Designing a minibinder against sulfate adenylyltransferase subunit 2

The binder covered a mixed surface of sulfate adenylyltransferase subunit 2: a helix bearing both nonpolar and charged side chains, and several loops that presented aromatic rings, acidic groups and exposed backbone. All structures and changes in binding described here were computed, with nothing measured in the lab.

Target sequence: MPTQLSHLAALEAESIHIIREVAAEFERPVLLFSGGKDSAVMLRLAEKAFAPARLPFPLMHVDTGHNFAEVLDYRDRRVAELGAQLVVASVQESIDAGRVVEETGPRASRNRLQTVTLLDAIAAHGFDAVFGGGRRDEEKARAKERVFSFRDDFGQWDPKNQRPELWSLYNGRHRKGEHIRVFPLSNWTELDIWQYVAEDGVELPSIYYAHHRPVVARDGMWLAVTPFLTLLDGEVPEERLVRFRTVGDATCTGAVESSAATLEAIIAETAASTVTERGATRADDRISEAGMEDRKREGYF

Starting binder, 81 residues: SDDDEELEEEIITLVYRINKLKEKAGFKSVPHPANPEELKQFLKDVLEEFGLDDLDPDEVDFNDPEAVIRFLRKIIRRLRQ

Computed backbone of the complex, before any changes:
């Protein structure tokens, strides 16, 4: 037996167990589903956790309104295939309601507007457990978020509350308005995700695979030309062979030049990479050291 | 930058909670502050609305996100009393 099959089987079993336990312990769980590869794998694990029954909870997409069309088409198709309920928490609606203020200018991004939109949706629907596709290997900051992240009635994470037995005894529901954040993929690496996609035959949005599309060079990355992207002076779109390593807001998610059109090629490329998935593909996070310091001052809101 | 993003999300969450506490007290919510200057003014308005005269946002280093977080938590604790 190949070692990766044994490793993936253990990860799968752990994640399915987590999903089942949360569904049993909480009244209104919800699974975040952006259409990105992590959420696609998480959804597949949830499907397995309850097969042949339908999912016992809805899916939710915090939708910036600046998504790739291919991702939205994929999202809607998967929801229809499962017969699942989809809740769309719209950032545009939050803007229209005056709860957040949209950034302006050619470098504007809606990424920072998602948290208020998410929290409003959780409160409005009374969700008491929220599955997210976060993984420890994505960012150093996420290393502090365990499989379960208990949130008090202020939404504050308690970094000392790390053990699953704590949530099973108290499960966060003894206080009104509280919810738990659950990360079934916490122990997975990016390579584990790709290997699972290949092993299980998980369908992903087409943009993860090499394809030709018009892009501009900006801040050391290739940004897709979309109706949402305002070009800077001197930027000229060029057709390039690219793929996306991660999926997010189209205005700040960078493509990489790559001919990897198969999962085997993507796995090989990922295994050889020394740059984190996020550090390679997020324009708003990968400005020079001086630019990062300026963003810190402007980002304390 | 990973630590900075987490601290920024914490600040957003704390401000969101203060807006909810304002609603419970009968005050209007305001849009989330877009920058540190707006955040400081937001906090001044909250302190005035709730009569918390002993707290002063001008004493907070808004270049230090952990200091901002500590101040936000202090306000929330006072609003829940």
């Amino acid at each position: 037996m190949p070692t990766q099959l044994s490793h993936l089987a253990a990860l799968e079993a752990e994640s399915i167990h987590i999903i089942r336990e949360v569904a049993a312990e909480f009244e209104r769980p919800v699974l975040l589903f952006s259409g990105g590869k992590d959420s696609a794998v998480m959804l597949r694990l949830a499907e397995k956790a309850f097969a042949p029954a339908r999912l016992p909870f809805p899916l939710m997409h915090v939708d910036t309104g600046h998504n790739f069309a291919e991702v939205l088409d994929y999202r809607d198709r998967r929801v229809a295939e499962l017969g699942a309920q989809l809740v769309v928490a719209s950032v545009q609606e939050s803007i229209d309601a005056g709860r957040v203020v949209e950034e302006t200018g050619p470098r504007a991004s809606r990424n920072r507007l998602q948290t208020v939109t998410l929290l409003d949706a959780i409160a409005a629907h009374g969700f008491d457990a929220v599955f997210g596709g976060g993984r420890r290997d994505e960012e150093k900051a996420r290393a502090k978020e365990r499989v379960f992240s208990f949130r008090d009635d202020f939404g504050q994470w308690d970094p000392k509350n790390q053990r699953p037995e704590l949530w099973s005894l108290y499960n966060g529901r003894h206080r009104k308005g509280e919810h738990i954040r659950v990360f079934p993929l916490s122990n997975w690496t990016e390579l584990d995700i790709w290997q699972y996609v290949a092993e299980d035959g998980v369908e992903l949005p087409s943009i993860y695979y090499a394809h030709h599309r018009p892009v501009v060079a900006r801040d050391g990355m290739w940004l897709a030309v979309t109706p949402f992207l305002t070009l800077l002076d001197g930027e000229v779109p060029e057709e390039r062979l690219v793929r996306f390593r991660t999926v997010g807001d189209a205005t700040c998610t960078g493509a990489v030049e790559s001919s990897a059109a198969t999962l085997e090629a993507i796995i090989a490329e990922t295994a050889a990479s020394t740059v984190t998935e996020r550090g390679a593909t997020r324009a708003d996070d990968r400005i020079s050291e001086a630019g990062m310091e300026d963003r810190k001052r402007e980002g304390y809101f | 930058s990973d630590d900075d993003e987490e601290l920024e999300e914490e600040i957003i969450t704390l401000v969101y909670r203060i807006n909810k506490l304002k609603e419970k007290a009968g005050f209007k919510s305001v849009p989330h502050p877009a920058n540190p200057e707006e955040l400081k003014q937001f906090l001044k308005d909250v302190l005035e609305e709730f009569g918390l005269d002993d707290l002063d946002p001008d004493e907070v280093d808004f270049n230090d996100p952990e200091a901002v977080i500590r101040f936000l938590r202090k306000i929330i604790r006072r609003l829940r009393q």

In the starting model, the binder's first helix laid Glu8, Ile12, Tyr16 and Lys20 along the target helix running from Arg112 to Asp120. The following binder loop reached target Arg99 and Val101, while the third helix met target Phe154 and Tyr300. Each variant was made from the running best and compared with it, and all swaps refer to binder positions.

1. I12Y was predicted to be strongly deleterious. Binder Ile12 had rested against target Thr115, and with tyrosine there the binder could not be placed reliably. The aromatic ring may have been too large for the space between the helices, although no dependable new contacts were available to show this.

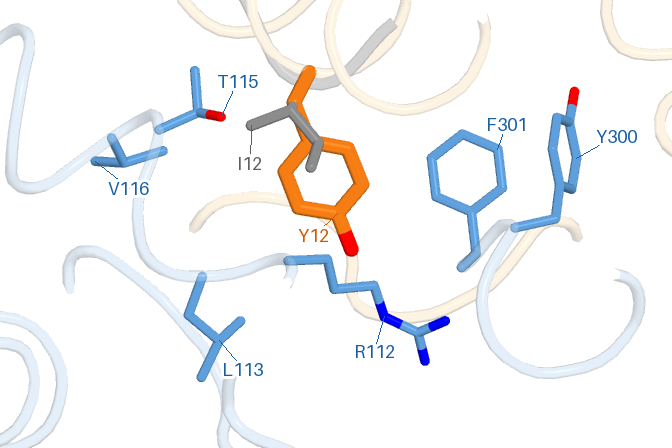
The I12Y swap, with the old side chain in gray, the new one in orange and target residues, including Arg112, Thr115 and Val116, in blue. In every panel, a dashed line is a polar contact in that particular model; the text follows the consensus of the predictions, so the two can differ.

2. I12L was expected to hurt, though less severely. Leucine still met target Thr115 and also reached Tyr300, but the binder shifted on the target. Because leucine and isoleucine are the same size, the result suggested that side-chain shape mattered here too. The starting design remained the running best.

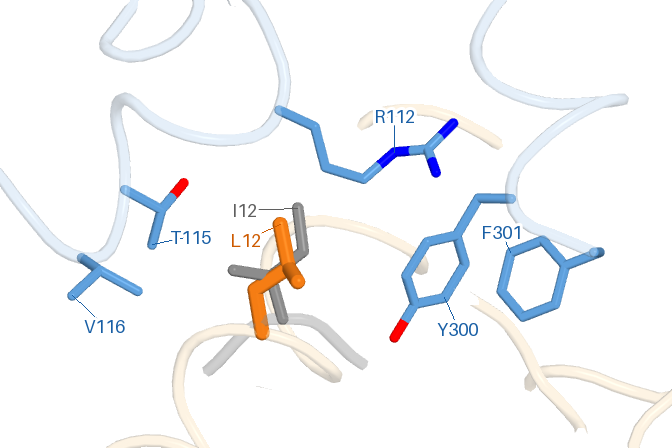
I12L beside target Arg112, Thr115, Val116 and Tyr300.

3. P31A+P36K was predicted to improve binding and became the running best. Binder Pro36 had only grazed target Phe301, whereas lysine lay against both Tyr300 and Phe301. At position 31, proline's contact with target Val101 gave way to light contacts with Gly98, Arg99 and Val101, and the binder repositioned. Lysine's long hydrocarbon stem suits aromatic neighbors, but either swap could have supplied the gain.

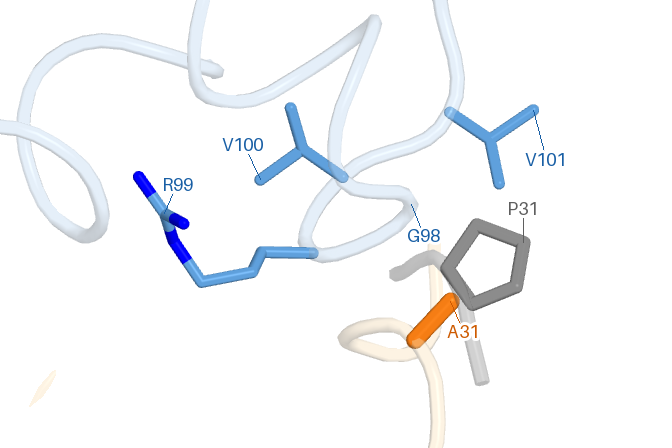
P31A beside the target loop from Gly98 to Val101.

4. L7A+R73K was predicted to be neutral and was not kept. Alanine at binder position 7 touched target Phe301 as leucine had, and neither residue at position 73 made a lasting target contact. The salt bridge from binder Lys20 to target Asp120 disappeared, hinting that it was dispensable.

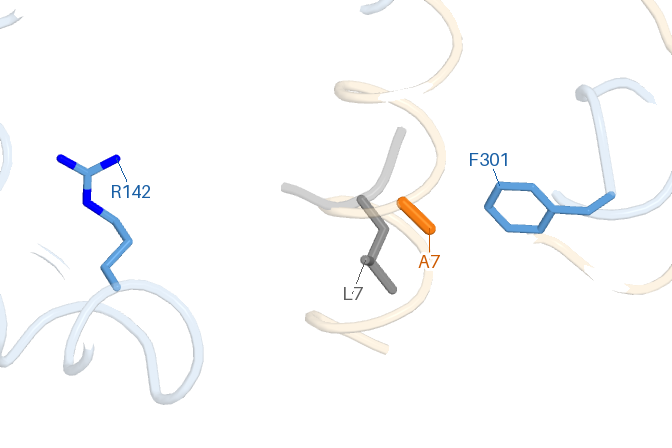
L7A with target Arg142 and Phe301.

5. With Y16Q, the modelled interface deteriorated sharply. Binder Tyr16 had covered target Val116, Leu119 and Asp120, hydrogen bonding to both the side chain and backbone of Asp120. Glutamine offered only a hydrogen bond to the Val116 backbone. The binder moved, and its Glu8 and Lys20 lost their salt bridges to target Arg112 and Asp120. A flexible amide apparently could not replace a broad ring with a polar tip.

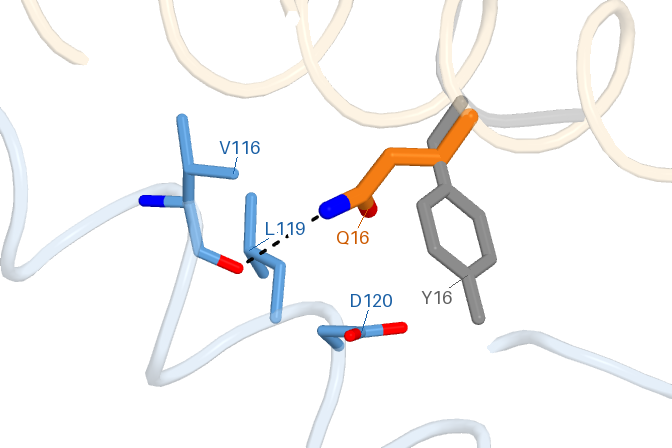
Y16Q with target Val116, Leu119 and Asp120, the old binder superimposed on the new pose.

6. P33D was expected to help and was carried forward. The backbone of binder Pro33 had hydrogen bonded to target Tyr300; aspartate instead sat against Val101, and binder Ala31 settled onto target Gly98 and Arg99. Since the aspartate formed no salt bridge with the target, the benefit plausibly came from a loop that fitted better without proline's constraint.

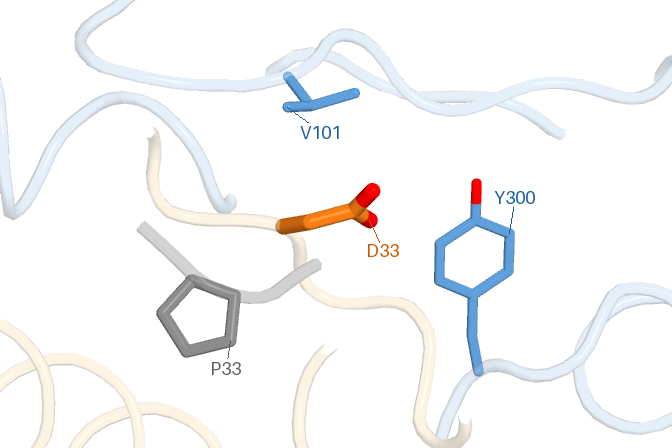
P33D with target Val101 and Tyr300.

7. E9G+K36P was predicted to impair binding greatly, leaving no trustworthy arrangement of the complex. Binder Glu9 had merely brushed target Thr115, but Lys36 had lain along Gly299, Tyr300 and Phe301, sharing a backbone hydrogen bond with Gly299. Proline cannot donate such a bond, and glycine tends to destabilize helices, so both swaps were plausible causes.

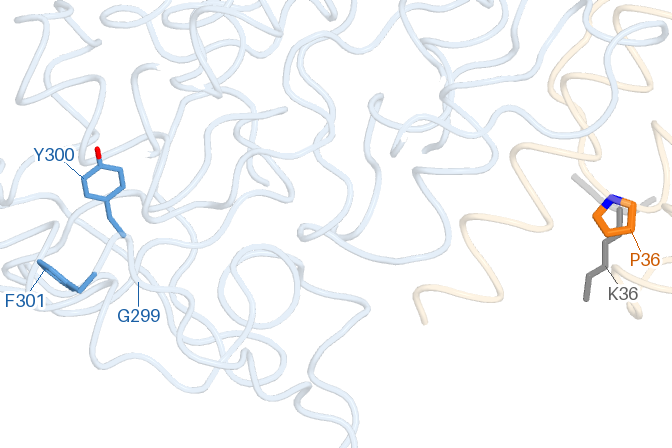
K36P with target Gly299, Tyr300 and Phe301.

8. D2I+I11W was expected to hurt badly. Binder Asp2 had been near the similarly charged target Asp285, and Ile11 had leaned on Phe301; afterward, the binder's position was uncertain. Removing a repulsion would ordinarily be favorable, which made crowding by tryptophan the likelier explanation, though neither swap was tested alone.

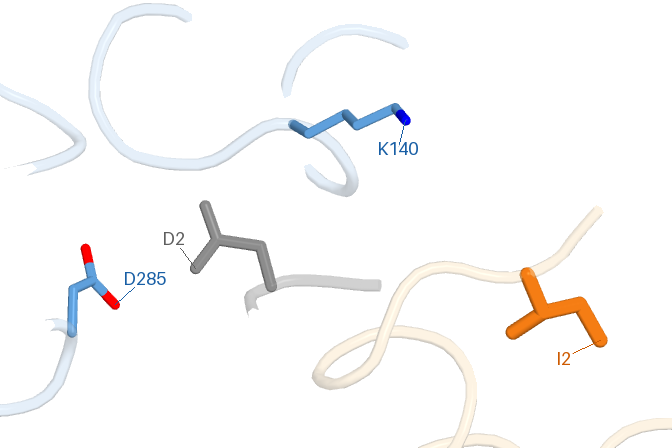
D2I near target Lys140 and Asp285, with the variant superimposed on the earlier design's pose.

9. E6Y+K20R left predicted binding essentially unchanged, so the running best stood. Tyrosine at binder position 6 met target Ala141, just as glutamate had. Arginine at position 20 gave up lysine's salt bridge with target Asp120 and lay against Phe154, which binder Lys24 now also touched. Gains and losses may have cancelled, and again this salt bridge seemed optional.

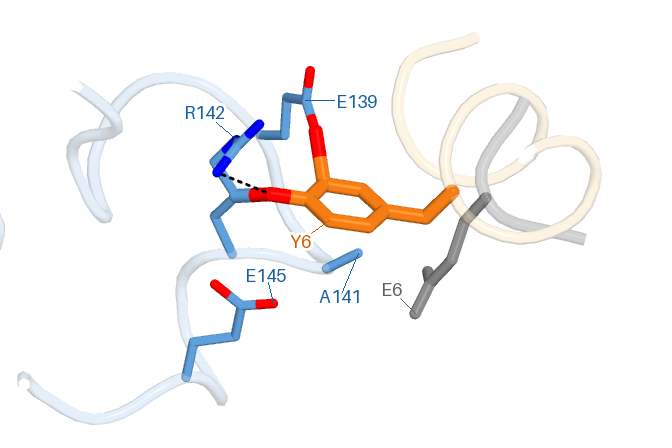
E6Y with target Glu139, Ala141, Arg142 and Glu145.

10. N35I+K36R was predicted to be highly deleterious, and no reliable binding mode emerged. Binder Asn35 had hydrogen bonded to the backbone of target Glu298 and touched Gly299, next to the stretch held by binder Lys36. Isoleucine has no polar side-chain group, while arginine keeps lysine's charge but has a broader tip. Either might have spoiled the fit against the target's C-terminal tail.

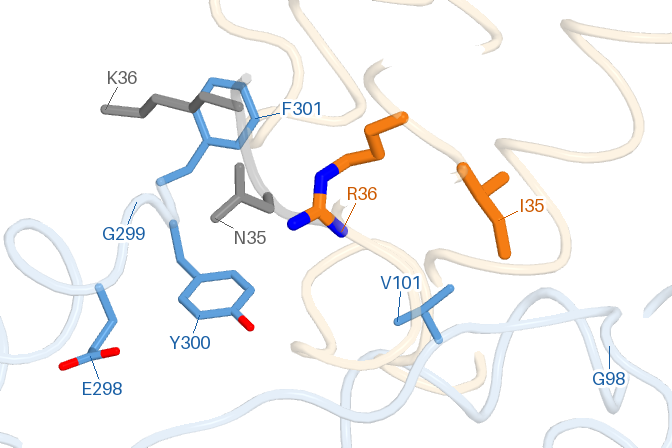
N35I+K36R near target Glu298 through Phe301, with the variant superimposed on the earlier design's pose.

11. The modelled interface deteriorated greatly with A34N+P65W. Binder Ala34 had nestled against target Tyr300, whereas asparagine only skimmed Arg112. Tryptophan at position 65 lost even proline's faint contact with target Phe301. The binder shifted, loosening the contact of its Glu8 with target Arg112 and of its Ala31 with Gly98. One or both sites probably lacked room for a larger residue.

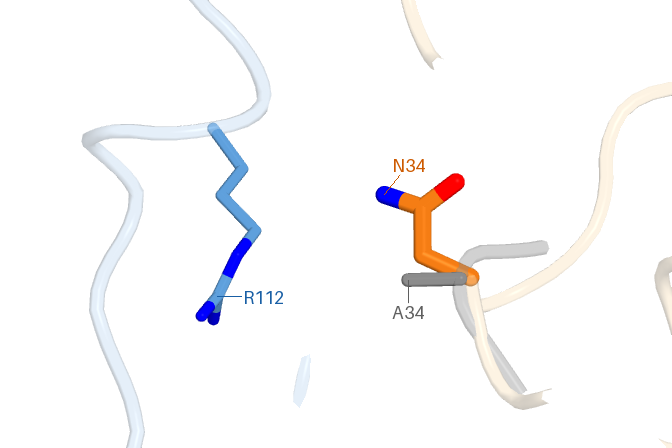
A34N with target Arg112, the old binder superimposed on the new pose.

12. I11T+Y16F was predicted to impair binding severely, and the new contacts could not be determined. Threonine put a smaller, more polar group where binder Ile11 had met target Phe301. Phenylalanine kept the ring of binder Tyr16 but lacked the hydroxyl for hydrogen bonding to target Asp120. Either loss could have mattered, so this pair did not establish that the hydroxyl was essential.

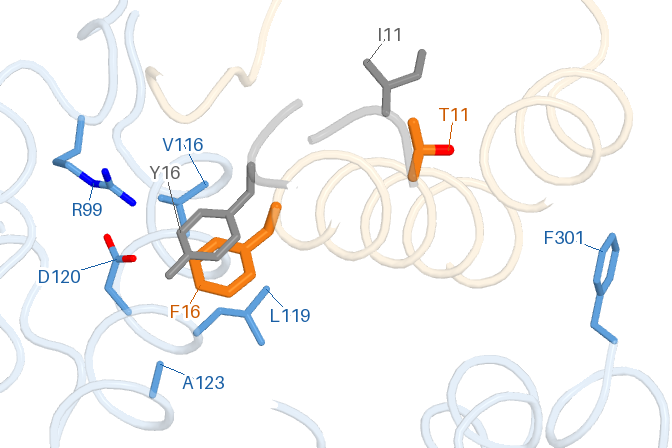
I11T+Y16F with target Val116, Leu119, Asp120 and Phe301.

13. E8R+V68I was expected to hurt. Binder Glu8 had formed salt bridges with target Arg112 and Arg295. Arginine still touched Arg112 and Phe301 and reached Met292, but brought positive charge close to Arg112 and Lys296. The binder moved, and its position 68 lost contact with target Phe301. Repulsion was a reasonable explanation, although V68I may have contributed.

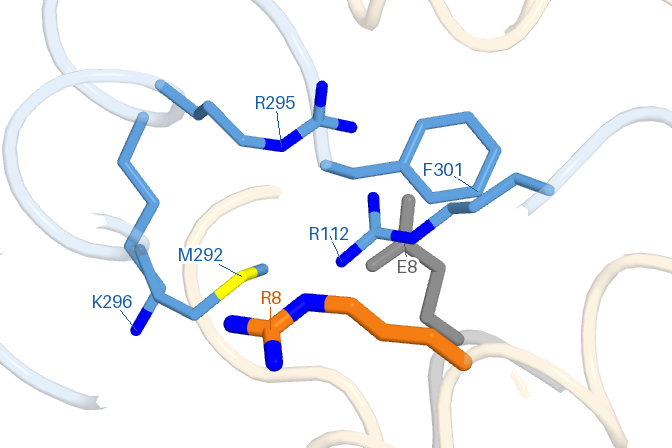
E8R among target Arg112, Met292, Arg295, Lys296 and Phe301.

14. E8K alone was predicted to be strongly deleterious. Lysine stayed against target Arg112 and Phe301 and hydrogen bonded to the Phe301 backbone, but glutamate's salt bridges were gone, as was the backbone bond between binder His32 and target Arg99. A new salt bridge from binder Glu5 to Arg112 did not compensate. Together with the previous variant, this suggested that position 8 favored negative charge.

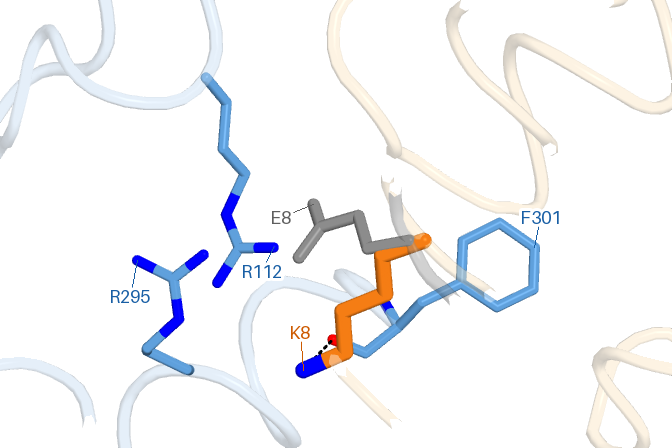
E8K with target Arg112, Arg295 and Phe301.

15. R17A+H32Q was predicted to be beneficial and became the running best. Binder Arg17 had no persistent target contact at this stage, whereas alanine sat against Phe154. Glutamine at position 32 preserved histidine's backbone hydrogen bonds with target Arg99 and Val101 and added contact with Val116. Binder Pro65 also closed onto target Phe301. Better nonpolar contact may explain the gain, but neither swap could be credited separately.

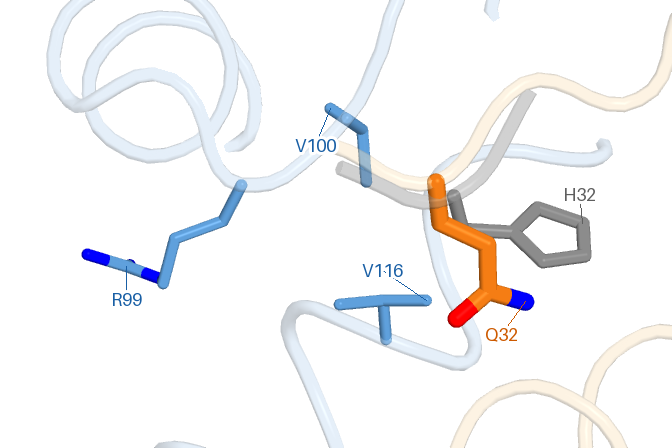
H32Q with target Arg99, Val100 and Val116.

The overall best design carried R17A+P31A+H32Q+P33D+P36K. It was predicted to bind far better than the starting design, and its interface was modelled with confidence.

Final binder: SDDDEELEEEIITLVYAINKLKEKAGFKSVAQDANKEELKQFLKDVLEEFGLDDLDPDEVDFNDPEAVIRFLRKIIRRLRQ

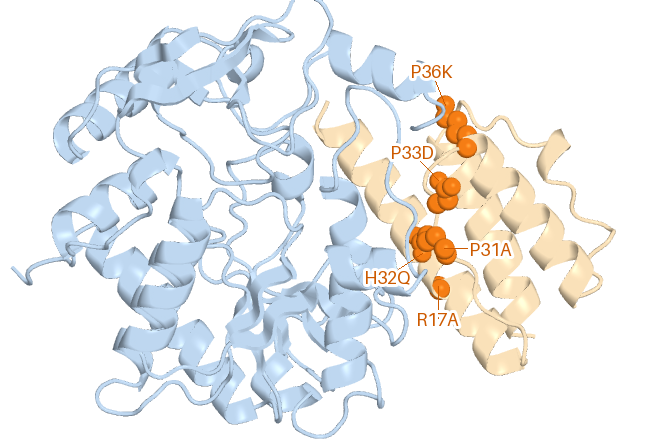
The whole final complex, with the target in pale blue, the binder in pale orange and side chains that differ from the start as orange spheres.

On the binder's first helix, the predictions favored an acidic residue at position 8 to pair with target Arg112 and Arg295, isoleucine at 12 against Arg112 and Thr115, and tyrosine at 16 across Val116, Leu119 and Asp120. Two target rings gathered further contacts: Phe301 met binder Ile11, Leu39, Pro65 and Val68, while Phe154 met binder Ala17, Lys20, Leu21 and Arg80. That arginine also paired with target Asp152 and Asp153, though it was never varied.

From binder positions 31 to 36, the predictions favored a proline-free stretch that hydrogen bonded to the target's backbone. Small Ala31 and polar Gln32 and Asp33 followed target Gly98 to Val101, while small Ala34, polar Asn35 and long Lys36 followed the C-terminal tail.

The clearest things to avoid were positive charge at binder position 8, a larger or differently branched residue at 12, and glutamine in place of the ring at 16. Paired swaps gave less certain warnings against glycine at 9, replacing Ile11, adding bulk at 34 or 65, and disturbing Asn35 or Lys36.